# Fitting a minibinder to an arginine-rich face of a DUF192 protein

The chemical problem at this site was one of mixed character: strands carrying aromatic side chains and exposed backbone lay among helices and loops crowded with arginine. A binder had to suit both greasy and charged surfaces. The target was a DUF192 domain-containing protein from Planctomycetota, possibly just one domain of it. Nothing here was measured; all structures and effects were predicted.

Target sequence: MTRGLAICLGMLLGCAPGTTGLNAAPSQDQPSEAGPPPPAPLAPHPISKLKRLRIELADEAFVMEIADDQRSRSRGLSGRTRLAPNEGMLFVYPEPRELGFWMNECLTDLDILYVDSQGRIKSMHRMKKEPPRREGERRSEYEARLPRYRSVHLVQFALEFAPGTIDRLKLRLGDTVELPRATLVKDAT

Starting minibinder, 86 residues: MPFFEDEIALIEIDDDDEIDEADLEQIDSALSKFKRESFVLEVVVKNPERFARKYIEERGYKIEDVFVIGEDEGRGVAEAFIVVKR

Each step applied swaps to the current lead, initially this starting design, and was judged against it.

## The binder's sheet and N-terminal strand

Step 1 was I8Y+V83I. Binder I8 only grazed target W102, while binder V83 rested against target Q70 and R71. The thing to know about this pair is that it strengthened the predicted interaction, and it became the current lead. Y8 packed against W102 and hydrogen-bonded to target E143, while I83 kept only Q70. Tyrosine's ring and hydroxyl plausibly suited that mixed aromatic and acidic spot, though neither swap was tried alone.

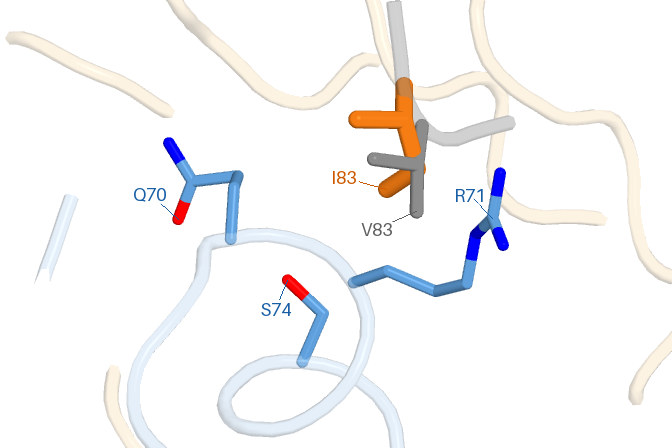
V83I beside target Q70, R71 and S74, with the old side chain gray, the new one orange and target residues blue. Each close-up shows one of several predicted models, with close polar atoms joined by dashes; the text follows the consensus of the predictions, so the two can differ.

Step 2 was P2A+E64I. Binder P2 nestled against target R73, F91 and F101; binder E64 had no lasting contact. After these swaps, the predicted affinity was lower, and the lead stood. A2 reached only F101, I64 stayed out of contact, and the pose shifted. Alanine may have lacked the shape and rigidity of the proline ring.

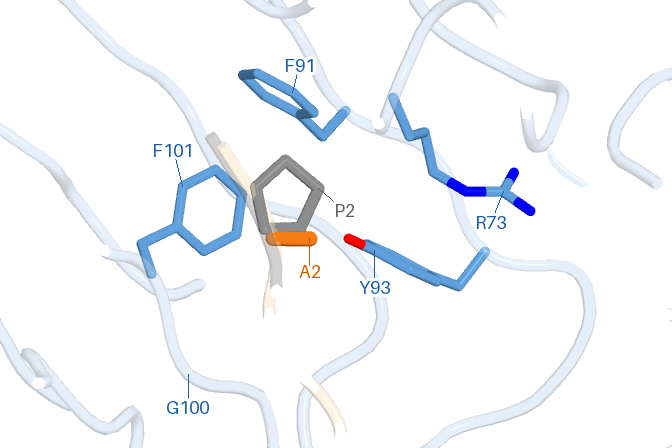
P2A with target R73, F91, Y93, G100 and F101.

Step 3 was D6N+V68L. Binder D6 formed a salt bridge with target R97, and binder V68 had no stable partner. Benchmarked against the current lead, the variant ranked about equally for predicted binding and was not kept. N6 lost the bridge, and L68 merely brushed target R75. The bridge was probably dispensable, perhaps because binder E7 also paired with R97.

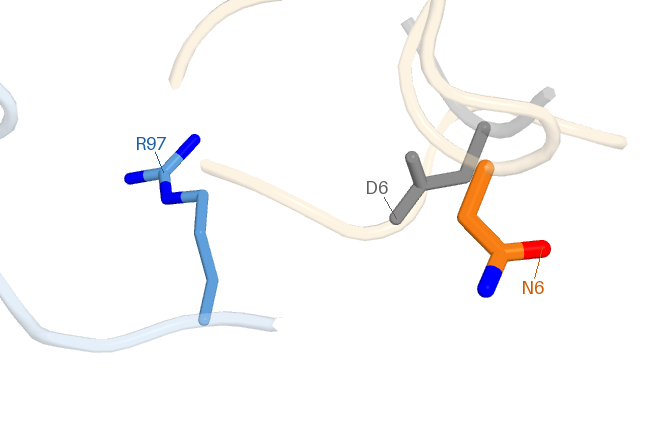
D6N near target R97.

Step 4 was F3L+R36I. Binder F3 hydrogen-bonded backbone to backbone with target G100 and packed against it, F101, W102 and R148. Binder R36 paired with target E95 but also sat near the like-charged R97. Predicted binding went down, so both swaps were dropped. L3 kept the same partners, I36 had none, and binder Y8 came off W102. Leucine may have fitted less well than a flat ring among aromatic and guanidinium groups, or the lost E95 bridge may have mattered.

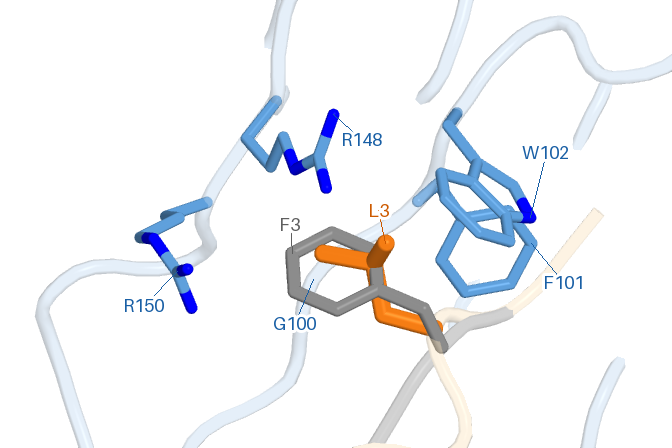
F3L among target G100, F101, W102, R148 and R150.

Step 5 was D6E+F39P. Binder D6 still paired with target R97, and binder F39, in the third strand, scarcely met target Q70. According to the prediction, the pair made the binder worse at holding the target, and it was set aside. E6 lost the bridge, while P39 still skimmed Q70. Since losing that bridge had been tolerated in step 3, suspicion fell on proline, which lacks a backbone NH and tends to disrupt strands.

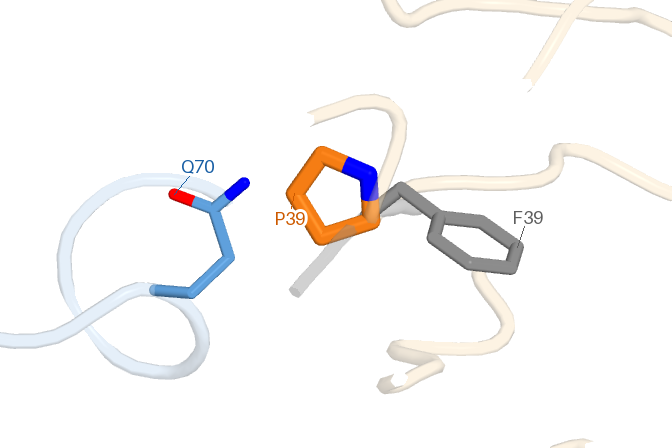
F39P next to target Q70.

## The R138 loop and the aromatic patch

Step 6 was E12K+V68I. Binder E12 formed a salt bridge with target R138, packed on R139, and hydrogen-bonded to the R139 backbone and to S140. Binder V68 had no steady contact. The variant showed far poorer predicted binding and was discarded. Neither new side chain engaged the target, and binder D14 lost its own bridge to R138. The likeliest cause was putting a positive charge where a carboxylate had served neighboring arginines.

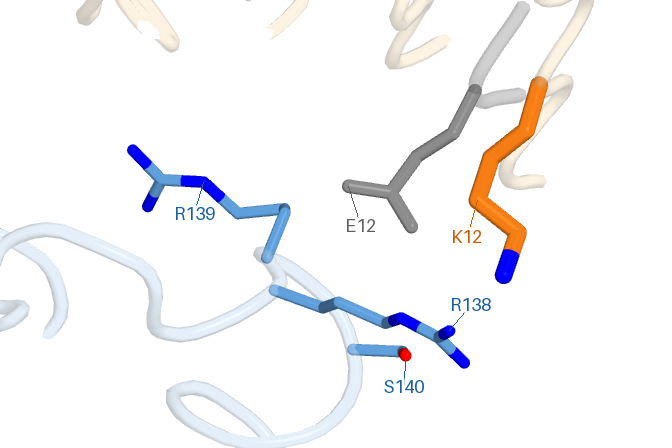
E12K facing target R138, R139 and S140.

Step 7 was M1G+F4I. Binder M1 made a backbone hydrogen bond with target W102 and lay against W102 and N104; binder F4 packed on target Y93, R97 and L99. Together the swaps strengthened the predicted interaction, giving a new lead. G1 kept the backbone bond, and I4 kept Y93 and L99. Elsewhere, binder E12, F67 and F81 gained packing on target R138, R71 and S74, respectively, while binder D6 and D65 lost contacts. Smaller side chains may have let the binder settle differently, but similar gains had appeared in steps 2 and 3 without benefit.

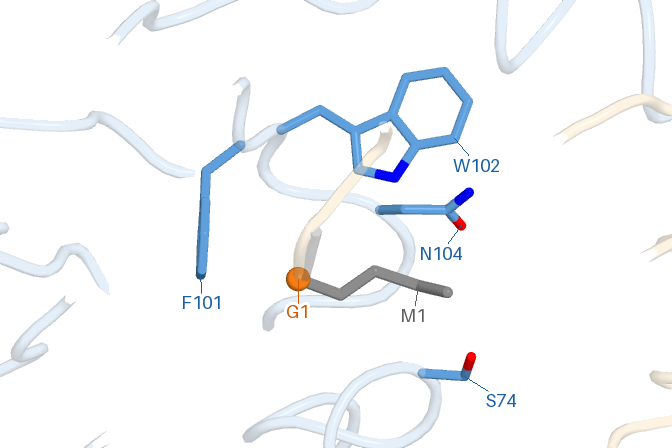
M1G with target S74, F101, W102 and N104.

Step 8 was P2E+E7R. Binder P2 sat against target R73, F91 and F101, and binder E7 paired with target R97. After this change, the computed affinity was far lower, and the lead was unchanged. E2 gained a salt bridge and backbone bond with R73, plus a hydrogen bond to target Y93. However, R7 brought positive charge close to R97, and binder I4 came away from target Y93 and L99. Repulsion and the cost of placing a carboxylate among aromatics could each have outweighed the new bonds.

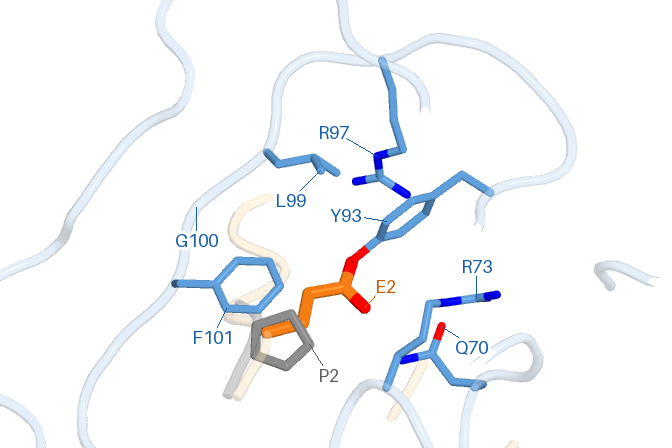
P2E amid target Q70, R73, Y93, R97, L99, G100 and F101.

## The helices around R71 and R139

Step 9 was D65F+F67Y. Binder D65 formed a salt bridge with target R71, and binder F67 lay on target R71 and R75. Against the current lead, this variant ranked lower for predicted binding and was not adopted. F65 packed on R71, while Y67 hydrogen-bonded to target S74 and the R75 backbone in place of the old packing. Apparently these contacts did not repay the lost charge pair and ring contacts.

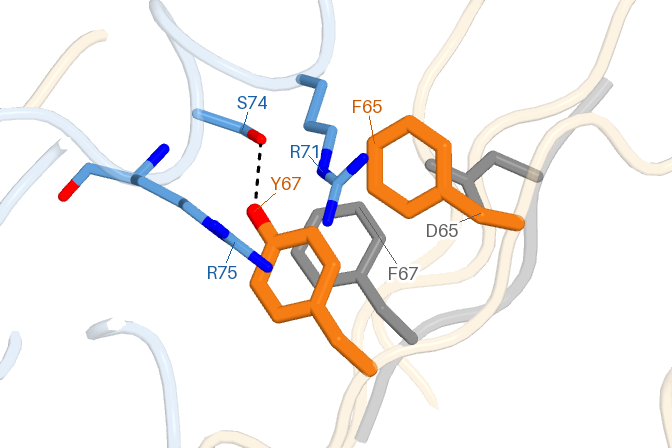
D65F and F67Y against target R71, S74 and R75.

Step 10 was D14I+E42Q. Binder D14 paired with target R138. Binder E42 packed on and paired with target R139, although it also lay near the acidic E143. What happened to modelled binding was that it fell, so the lead stayed. I14 lost contact, and Q42 kept the packing without the bridge. Removing acids from this basic patch probably cost more than relieving repulsion from E143 returned.

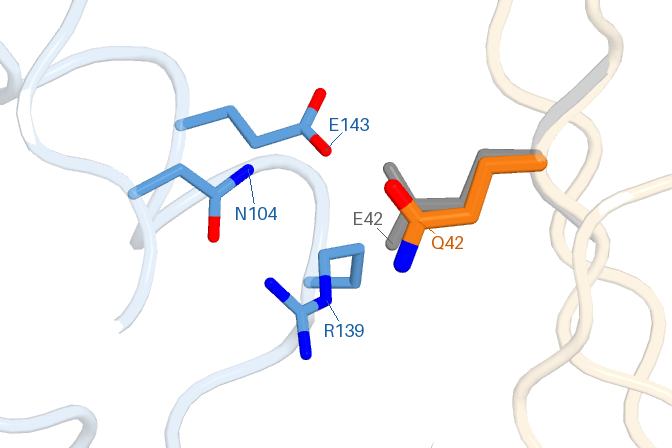
E42Q with target N104, R139 and E143.

## The aromatic patch and the binder's periphery

Step 11 was P2L+E71D. Binder P2 contacted target R73, F91 and F101; binder E71 had no consistent partner. The prediction had this binder holding the target less well, and it went no further. L2 kept R73 and F101 but traded F91 for Y93, and D71 just brushed target R133. If position 2 was responsible, hydrophobicity alone could not replace proline's shape.

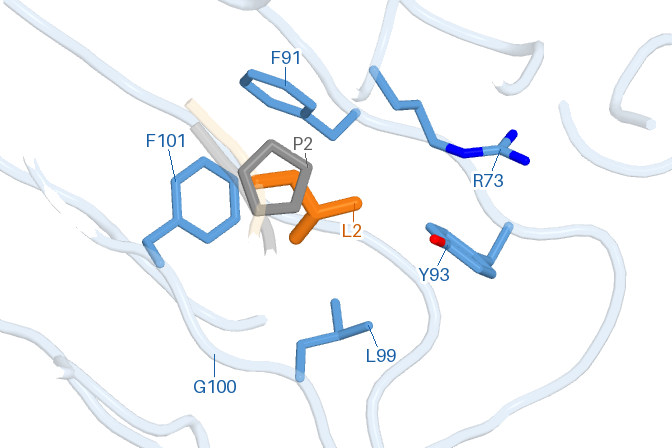
L2 from the P2L swap, with target R73, F91, Y93, L99, G100 and F101.

Step 12 was F34M+I69D. Neither binder F34, in a loop, nor binder I69, in the fourth strand, touched the target steadily. The variant showed better predicted binding and took over as the current lead. Neither new residue made a lasting contact, while binder P2 and E12 lost packing on target F91 and R139, respectively. The contacts did not explain the gain; extra negative charge near a basic target is only a guess.

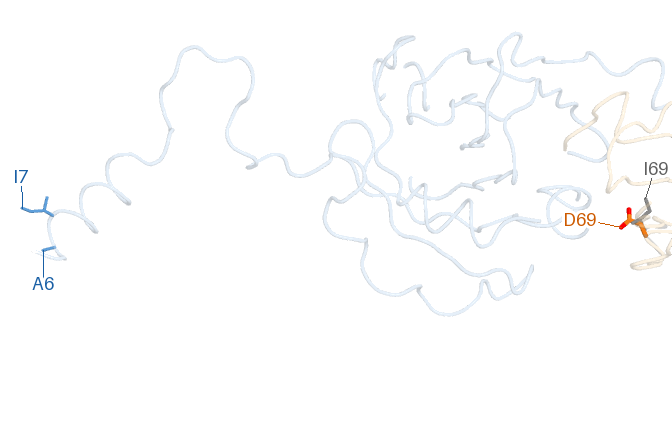
I69D shown with target A6 and I7.

Step 13 was E5M+F39D. Binder E5 formed a salt bridge with target R150, and binder F39 lightly touched target Q70. The thing to know here is that the predicted interaction weakened greatly, and the pair was rejected. M5 packed on target R148 instead, D39 still grazed Q70, and the pose shifted, with binder F67 and F81 leaving target R75 and S74. The lost bridge may have been responsible, but aspartate, like proline in step 5, is also a poor strand former.

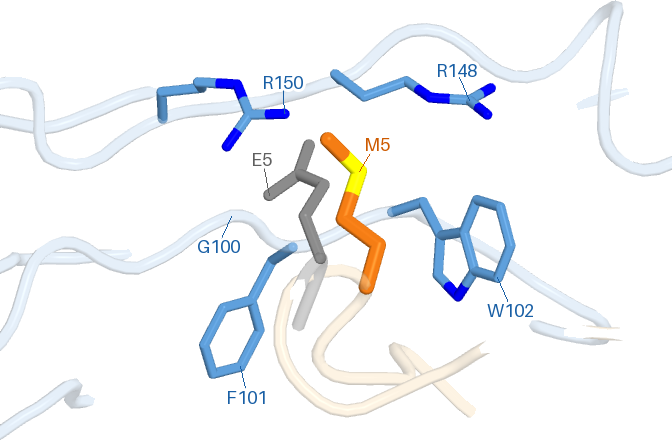
E5M with the old binder overlaid on the new pose, beside target G100, F101, W102, R148 and R150.

Step 14 was P2W+E7D. Binder P2 packed on target R73 and F101, while binder E7 hydrogen-bonded to target Q70 and paired with R97. After the swaps, the expected affinity was lower, and the lead held. W2 left proline's partners to pack on target S74 and bond to its backbone. D7 kept R97 but lost Q70. Tryptophan was probably too bulky for the niche, and aspartate may have been too short to reach both partners.

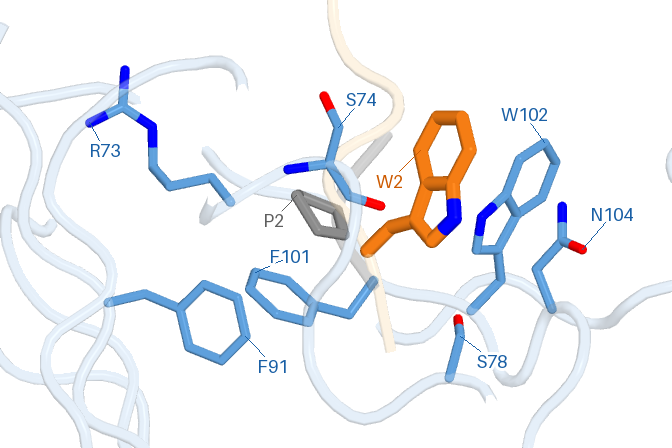
P2W near target R73, S74, S78, F91, F101, W102 and N104.

Step 15 was I4E+F67M. Binder I4 rested on target Y93 and L99, and binder F67 on target R71 and R75. Compared with the current lead, the variant ranked lower for predicted binding and was left behind. E4 kept L99 and bonded to the target G100 backbone but lost Y93, M67 retained only R71, and binder E5 lost its bridge to target R150. Both swaps gave up nonpolar packing, a plausible source of the decline.

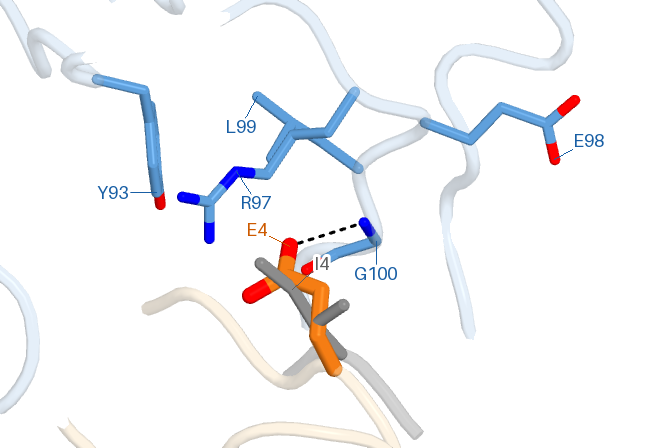
I4E beside target Y93, R97, E98, L99 and G100.

## The whole interface

The best design came from step 12 and carried M1G+F4I+I8Y+F34M+I69D+V83I. Its predicted binding was far better than the start's, and its interface was modelled with confidence.

Final sequence: GPFIEDEYALIEIDDDDEIDEADLEQIDSALSKMKRESFVLEVVVKNPERFARKYIEERGYKIEDVFVDGEDEGRGVAEAFIIVKR

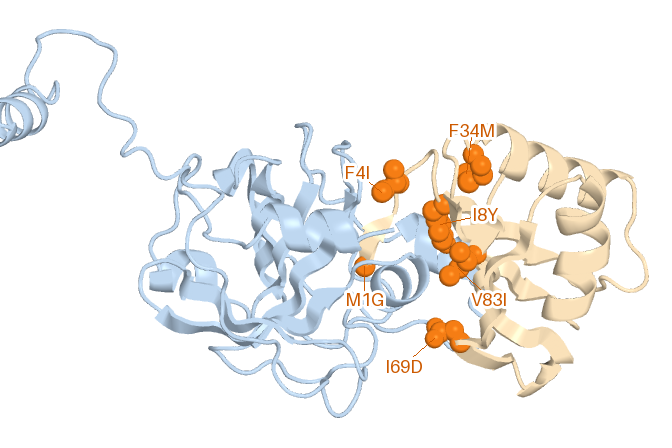
The final complex, with the target pale blue, the binder pale orange and side chains that differ from the start as orange spheres.

Because swaps came in pairs, the preferences at single positions remain inferences. The predictions favored an N-terminal binder strand whose positions 1 and 3 bonded to the backbone of target W102 and G100, with no side chain needed at 1. Around it they favored proline at 2, phenylalanine at 3, a compact hydrophobe at 4 for target Y93 and L99, and tyrosine at 8 for target W102 and E143. Phenylalanine at binder 67 and isoleucine at 83 suited the helix bearing target Q70, R71 and R75.

The favored rim was acidic: binder E5 faced target R150, E7 faced R97, E12 and D14 faced R138, E42 faced R139, and D65 faced R71. The predictions argued against positive charges at binder 7 or 12, replacing P2, putting acids into the hydrophobic patch, and placing poor strand formers at 39.